# Designing a minibinder against a DUF2507 protein

A tyrosine on one of the target's β-strands is the landmark of this site, with a valine and acidic side chains on a nearby strand and further charges on the surrounding helices and loops. The target is a DUF2507 domain-containing protein from Bacillaceae, possibly just one domain of it, and the binder is a helical protein of 94 residues. All structures and outcomes here are computed, with no binding measurement behind them.

Target sequence: MQKKMQEFDKDYMEQLITHGAGHDILRFVSLPDLLGENASSILYVMGKKLARKVNPTSMEQVEDFFIQMGWGNLSLIKQKRHEMTFELSGAPVVHRWNVGVGQEYRMEAGFLAASIEQIKELACECVDENVPKKEHVQFNVYFAKED

Starting binder: SDDKDTEENKKKSKALLRKLRKVLKEFEKLLKEVGEGNIEIRSLRKQTKELIEIIEAGDPTKAEIKRFEVKLAYLEHELKRYKRIAAEEKKKKQ

Structure prediction before any mutation:
């Protein structure tokens, strides 16, 4: 009898074990090289699609998923009425920067935008930006204006 | 519903198009300055063009207009960022 696996729960994620260079080379070198000029928009949409499958319902779940995926430690550092600013930090981010990968986090920005859109029920878009002085990534999430 | 606000949506679409065309012009100017080989700026130009085409081709709903306004804010942020990067690169060459 075939059991339906619950997609993206903790037990499922723990069965998907690949660490280190395999992820980083595929995500930050091979995939962007293949996609070329279209990499930014395609990676962003890929992140949004992943968020819809994972379907986080709280920011804590989003932050936990970032850790599970090896993307980094995600923290909210500023909130305005129509904008949130997040910082992505930690050893994985610093290491990628030091070895010359991790120049963009477009897929992770797409995941964050769609996750927050699901949680807040407002249209969102997200910008990723490296902050070289701090070896961090900054995400700026913009919200739709209310009438 | 959304159909009741059709005239308001047309006003917002016109305002969006004006701003997006300005942003597109700025990206094209930036590409001339830094070179057509800059993949990131070319992608942003393409995204801006595609959004303009979507708005021009249809009568967007109220929900779509809200999405487009957020995408404009995103593109404006990126324009400011890449202008800053380009200015910093020019100073380093001096």
């Amino acid at each position: 009898m075939q059991k339906k696996m619950q997609e993206f729960d903790k037990d499922y994620m723990e069965q998907l074990i690949t660490h280190g260079a395999g992820h980083d080379i595929l995500r930050f070198v091979s995939l962007p090289d293949l996609l070329g000029e279209n990499a930014s928009s395609i990676l962003y949409v890929m992140g949004k699609k992943l968020a819809r499958k994972v379907n986080p319902t709280s920011m804590e779940q989003v932050e936990d998923f970032f850790i599970q995926m090896g993307w980094g430690n995600l923290s909210l550092i500023k909130q305005k009425r129509h904008e949130m600013t997040f910082e992505l930090s930690g050893a994985p981010v610093v290491h990628r920067w030091n070895v010359g990968v991790g120049q963009e986090y477009r897929m992770e920005a797409g995941f964050l935008a769609a996750s927050i859109e699901q949680i807040k029920e407002l249209a969102c878009e997200c910008v990723d930006e490296n902050v070289p002085k701090k070896e961090h990534v900054q995400f700026n999430v913009y919200f739709a204006k209310e009438d | 519903s959304d159909d009741k606000d059709t005239e308001e949506n047309k006003k917002k679409s016109k305002a969006l198009l004006r701003k997006l065309r300005k942003v597109l012009k700025e990206f094209e100017k930036l590409l001339k300055e830094v070179g057509e080989g800059n993949i990131e700026i070319r992608s942003l130009r393409k995204q801006t063009k595609e959004l303009i085409e979507i708005i021009e081709a249809g009568d967007p709903t109220k929900a779509e207009i809200k999405r487009f306004e957020v995408k404009l804010a995103y593109l404006e942020h990126e324009l400011k960022r890449y202008k800053r990067i380009a200015a910093e690169e020019k100073k380093k060459k001096q």

The binder's helix 3 lies along the target's strands, near that tyrosine, Tyr142, while helix 2 reaches the target's Glu37 and Asn38. Each trial applies one or more substitutions to the running best and is judged against it. Substitutions always refer to the binder.

## Helix 3 along the strands

Trial 1 makes H77Q in helix 3, and the design comes out behind in the prediction. The binder's His77 rests against the target's Val127, Asn140 and Tyr142 and hydrogen-bonds to Tyr142. With glutamine, the binder cannot be placed reliably. An amide can still form hydrogen bonds, so the missing ingredient may be the flat ring.

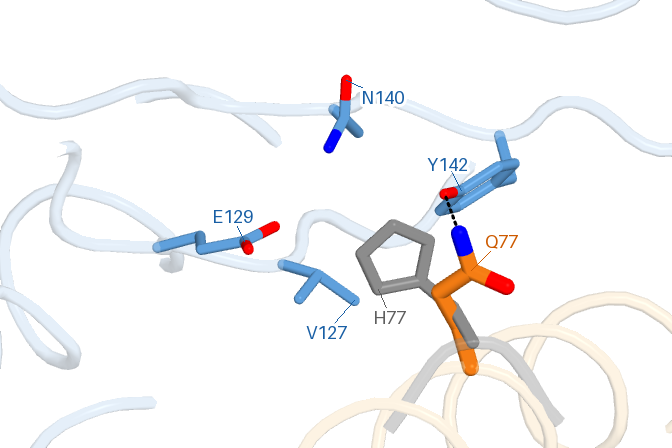
H77Q beside the target's Val127, Glu129, Asn140 and Tyr142, with the old side chain in gray, the new one in orange and target residues in blue. The close-ups each come from a single predicted structure, whose polar contacts are dashed; the discussion ignores those that don't recur across predictions.

Trial 2 combines Q47W in helix 2 with V70A and E78W in helix 3, and it scores below the running best. Originally, Gln47 only grazes the target's Ser40 and Ser41, Glu78 leans on Val127, and Val70 nestles among Cys124, Glu125, Tyr142, Phe143 and Ala144. The variant has no dependable docked structure. Alanine could leave that hollow underfilled, but either bulky tryptophan might also be responsible.

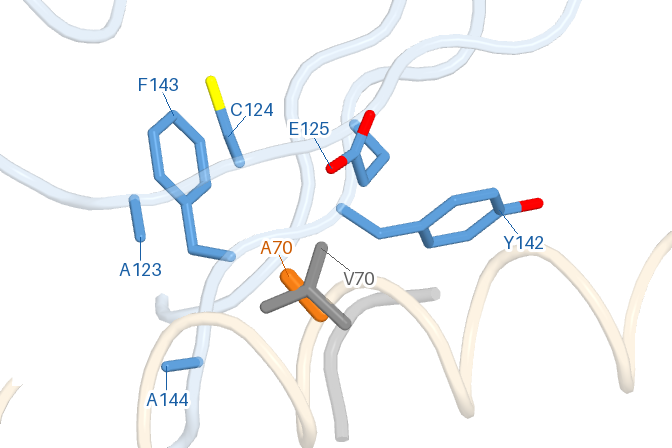
V70A among the target's Ala123, Cys124, Glu125, Tyr142, Phe143 and Ala144.

Trial 3 introduces Y74R in helix 3, and the modelled interface improves greatly. Tyr74 hydrogen-bonds to the target's Arg106 and lies against Arg106, Cys126 and Val127. Arginine retains the contact with Cys126 and Val127, extends to Tyr44 and Glu125, and hydrogen-bonds to the Cys126 backbone. Elsewhere, the binder's Lys71 gains a salt bridge to Glu125.

Arginine's reach and its ability to donate to a backbone carbonyl probably explain the gain. That seems to outweigh some new crowding of positive charge: the binder's Arg74 and Arg81 sit near the target's Arg106, and Lys71 near its Lys48. Y74R is carried forward.

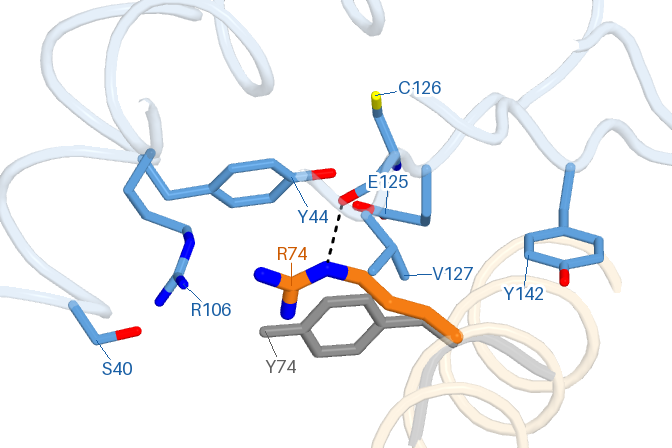
Y74R with the target's Tyr44, Arg106, Glu125, Cys126 and Val127.

## Around the target's Glu129 and Tyr142

With R81A, further along helix 3, trial 4 falls far behind in the prediction. The binder's Arg81 lies against the target's Glu129 and hydrogen-bonds to the Asp128 backbone. Alanine removes the like charge near Arg106, yet no trustworthy binding arrangement emerges. A methyl group is probably too small to cover this part of the site.

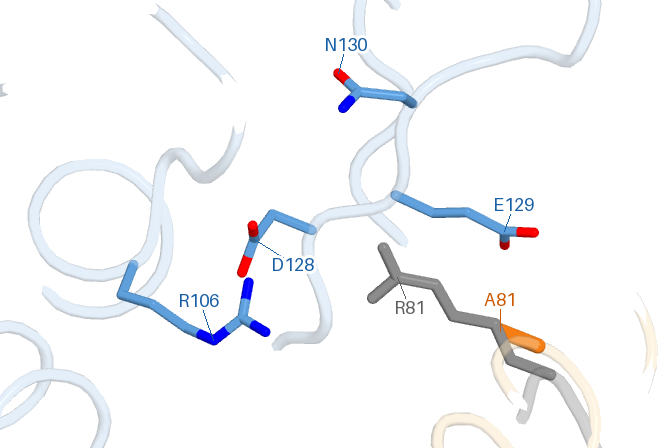
R81A near the target's Arg106, Asp128, Glu129 and Asn130.

Trial 5 puts R81P at the same position and is far inferior by the score. Again the binder's placement is uncertain. Proline likewise lacks the reach that Arg81 has toward the target's Asp128 and Glu129, and without a backbone NH it may also distort the helix.

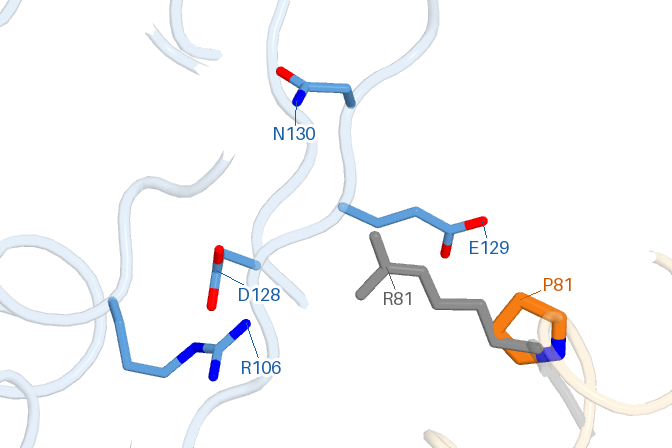
R81P, laid onto the earlier design's pose, near the target's Arg106, Asp128, Glu129 and Asn130.

Trial 6 repeats H77Q, now with Arg74 present, and the modelled interface deteriorates sharply. In this background His77 hydrogen-bonds to the target's Glu129 as well as Tyr142, while still touching Val127 and Asn140. The glutamine variant again finds no convincing position, so Arg74 does not appear to compensate for losing the histidine.

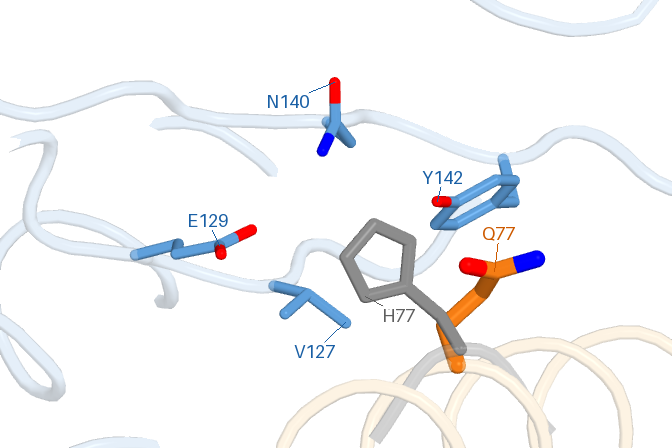
H77Q with the target's Val127, Glu129, Asn140 and Tyr142.

## The acidic residues and the Val127 surface

K62R, early in helix 3, leaves trial 7 about level with the running best. Lysine and arginine each form a salt bridge to Asp147 in the target's terminal loop, suggesting that either positive group will serve. Lys62 stays for now.

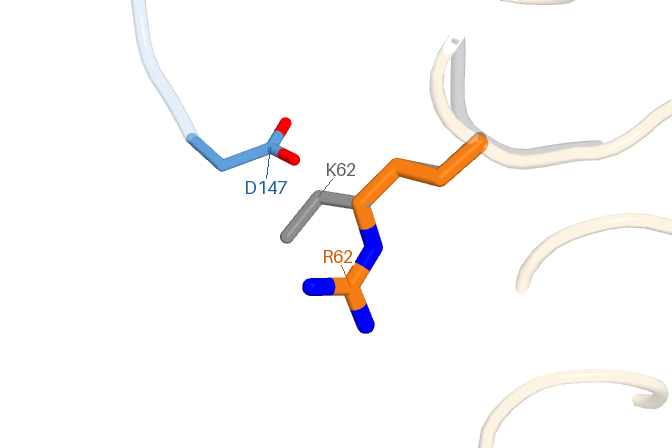
K62R opposite the target's Asp147.

Trial 8 brings together R67K, A73L and E78D, all in helix 3, and scores below the running best. The binder's Arg67, although close to the target's Lys48, forms salt bridges with Glu117 and Glu125, touches Ala123 and hydrogen-bonds to the Cys124 backbone. Lysine keeps only a faint contact with Ala123. Leu73 meets Tyr142 just as alanine does, the shorter Asp78 hardly reaches Val127, and the binder's Arg74 stops packing against Cys126.

Losing the Arg67 network is a plausible cause, since a guanidinium group can engage more partners at once than an amine. The trial cannot separate that from the other changes.

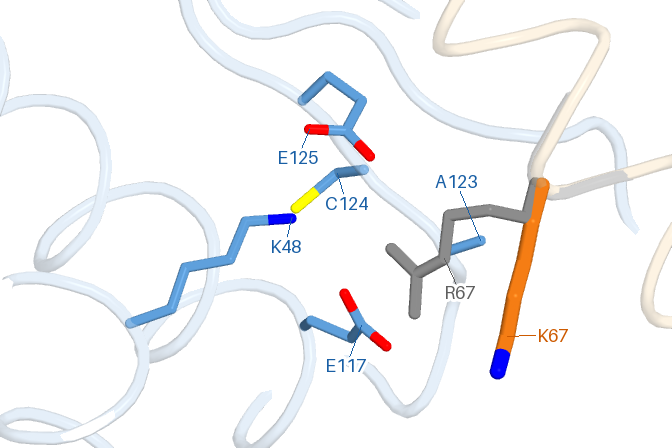
R67K with the target's Lys48, Glu117, Ala123, Cys124 and Glu125.

Trial 9 joins I39L in helix 2 to R67Q and H77Q in helix 3, and the result is far inferior by the score. Ile39 normally touches the target's Glu37, while Arg67 and His77 hold the networks described above. The variant yields no reliable complex. H77Q alone causes a large drop in this background, so little can be concluded about the leucine or about neutralizing position 67.

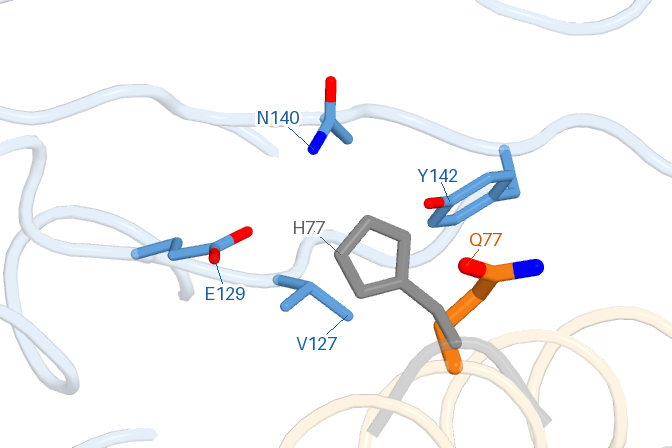
H77Q facing the target's Val127, Glu129, Asn140 and Tyr142.

Trial 10 tests E78Y in helix 3 and comes out ahead in the prediction. Glutamate only rests on the target's Val127. Tyrosine preserves that contact and adds hydrogen bonds to Arg106 and to Asp128, including its backbone. The binder's Arg81 meanwhile gives up its own bond to that backbone and no longer sits close to Arg106.

The ring plausibly suits the nonpolar valine, while the hydroxyl, both a donor and an acceptor, suits the oppositely charged residues beyond it. E78Y joins the running best.

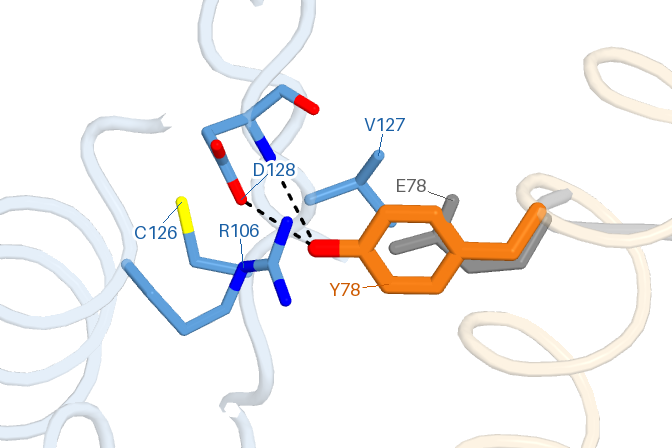
E78Y with the target's Arg106, Cys126, Val127 and Asp128.

## Helix 2 and the far end of helix 3

In trial 11, S43G in helix 2 leaves the score essentially unchanged. Ser43 hydrogen-bonds to the backbone of the target's Glu37, which glycine only brushes. The binder's Gln47 picks up a hydrogen bond to Ser40, perhaps offsetting the loss, or perhaps neither bond matters much. Ser43 is retained.

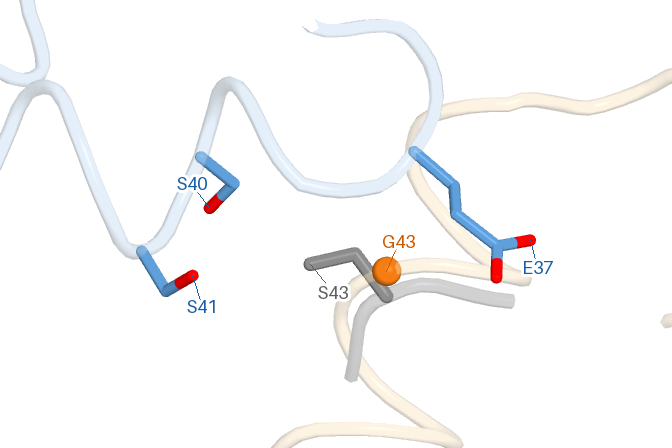
S43G near the target's Glu37, Ser40 and Ser41.

Trial 12 makes K62R, R81I and I85K in helix 3, and the trio scores above the running best. Arg62 maintains the salt bridge to the target's Asp147, and position 85 has no lasting target contact with either side chain. Arg81 has by now formed a salt bridge with Glu129. Isoleucine gives this up but still packs against Glu129, and the binder's His77 loses its hydrogen bond to that residue.

These contacts do not explain the gain, and no substitution can take sole credit, though K62R alone made little difference earlier. Set beside alanine and proline, isoleucine suggests that position 81 needs bulk more than charge, at least with Tyr78 present. All three substitutions are carried forward.

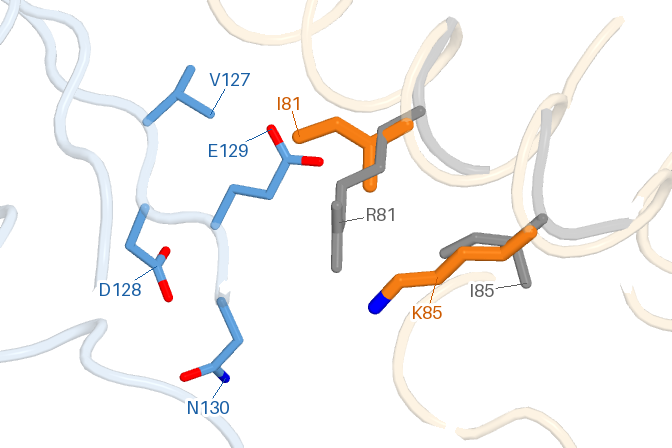
R81I and I85K with the target's Val127, Asp128, Glu129 and Asn130.

## Across the Glu125 to Asp128 strand

Trial 13 applies K71N, R74Y and Y78N along helix 3, and the modelled interface deteriorates badly. Asn71 loses the lysine's salt bridge and scarcely meets the target's Glu125. Tyr74 hydrogen-bonds to Arg106 and lies on Glu125, Cys126 and Val127, but lacks arginine's contact with Tyr44 and its bond to the Cys126 backbone. Asn78 drops the bonds to Arg106 and Asp128 and only skims Val127.

Elsewhere, the binder's Val70 gains contact with Ala123 and its Gln47 leaves Ser41. The decline fits the individual benefits of Arg74 and Tyr78, but the share due to K71N is unknown.

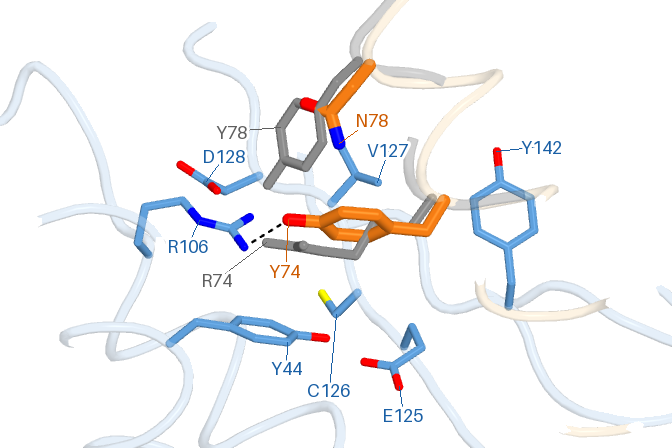
R74Y and Y78N with the target's Tyr44, Arg106, Glu125, Cys126, Val127 and Asp128.

## The margins and the Tyr142 contact

Q47R in helix 2 brings trial 14 to a near tie in the prediction. Gln47 touches the target's Ser41, and arginine adds a hydrogen bond to it. The binder's Lys71 also no longer lies close to the target's Lys48. A bond at the margin may gain little when water can supply the same interaction, and Gln47 remains.

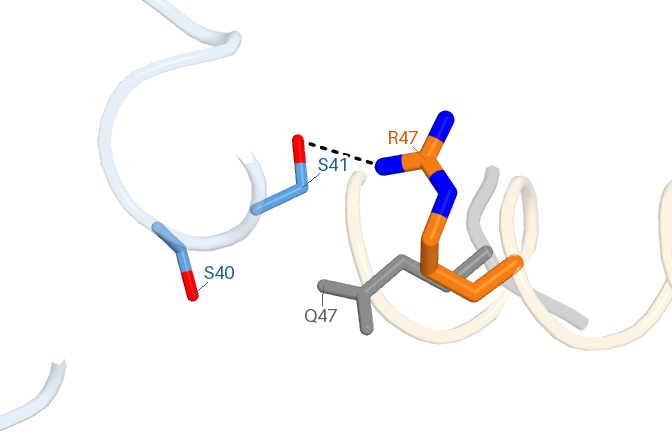
Q47R beside the target's Ser40 and Ser41.

Trial 15 tries H77M in helix 3 and is inferior by the score. Methionine still packs against the target's Val127 and Tyr142, but it loses histidine's contact with Asn140 and the hydrogen bond to Tyr142. The binder's Ala73 also parts from Tyr142. Glutamine offers polarity and methionine offers nonpolar surface, so this spot appears to prefer a compact ring that provides both.

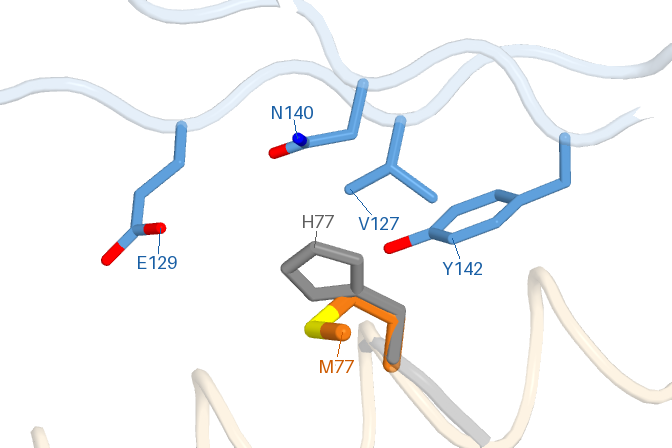
H77M with the target's Val127, Glu129, Asn140 and Tyr142.

Trial 16 combines E40S in helix 2 with R62K and K66R in helix 3, and it scores about the same as the running best. Serine forfeits Glu40's salt bridge to the target's Arg106 and finds no steady partner. Positions 62 and 66 both keep their salt bridges to Asp147, and Arg66 adds contact with Ala144. The effects may be small or may cancel, and none of these substitutions is kept.

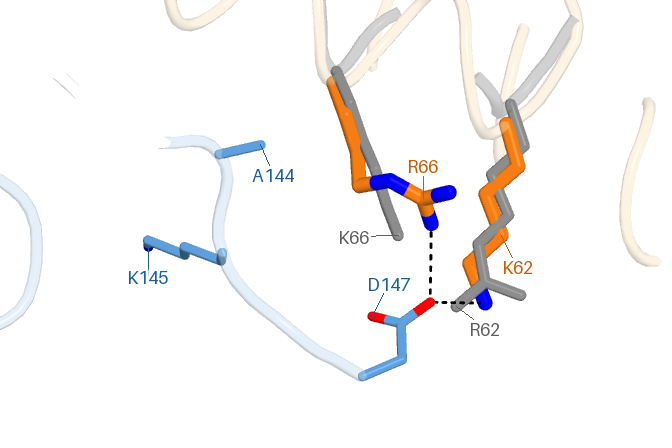
K66R and R62K near the target's Ala144, Lys145 and Asp147.

## What the target wants from a binder

The best design overall comes from trial 12 and carries K62R, Y74R, E78Y, R81I and I85K. It scores far above the starting design, and its interface is predicted with confidence.

Final binder: SDDKDTEENKKKSKALLRKLRKVLKEFEKLLKEVGEGNIEIRSLRKQTKELIEIIEAGDPTRAEIKRFEVKLARLEHYLKIYKRKAAEEKKKKQ

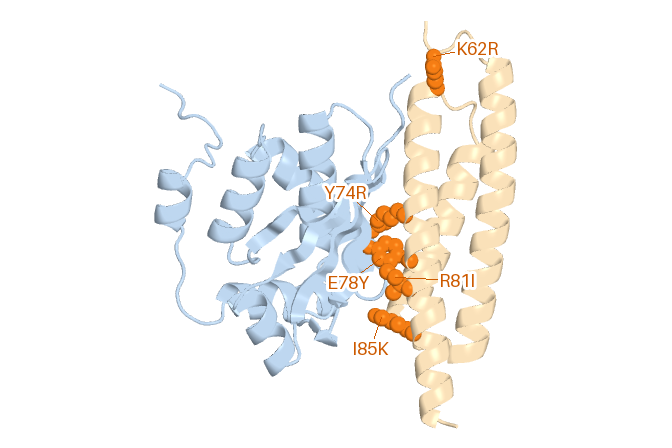
The whole final complex, with the target in pale blue, the binder in pale orange and side chains that differ from the start as orange spheres.

The predictions favor an interface carried by the binder's helix 3 along the target's strands. The clearest preferences are arginine at 74 to reach the Cys126 backbone, histidine at 77 to pack and hydrogen-bond against Tyr142, and tyrosine at 78 to cover Val127 while linking Arg106 and Asp128. Position 81 appears to need a substantial side chain against Glu129, with isoleucine serving in the final design.

The best model also has the binder's Val70 filling the hollow by Tyr142 and Phe143, Arg67 bridging Glu117 and Glu125, and Lys71 pairing with Glu125. These look worth keeping, although they are only ever changed alongside other residues. Lysine or arginine suits positions 62 and 66 opposite Asp147, and the changes tried at 43 and 47 on their own make little difference.

The predictions argue against glutamine or methionine at 77, alanine or proline at 81, and a return to tyrosine at 74. More tentatively, they disfavor shorter side chains at 67, 70, 71 and 78 that no longer reach the target's strands.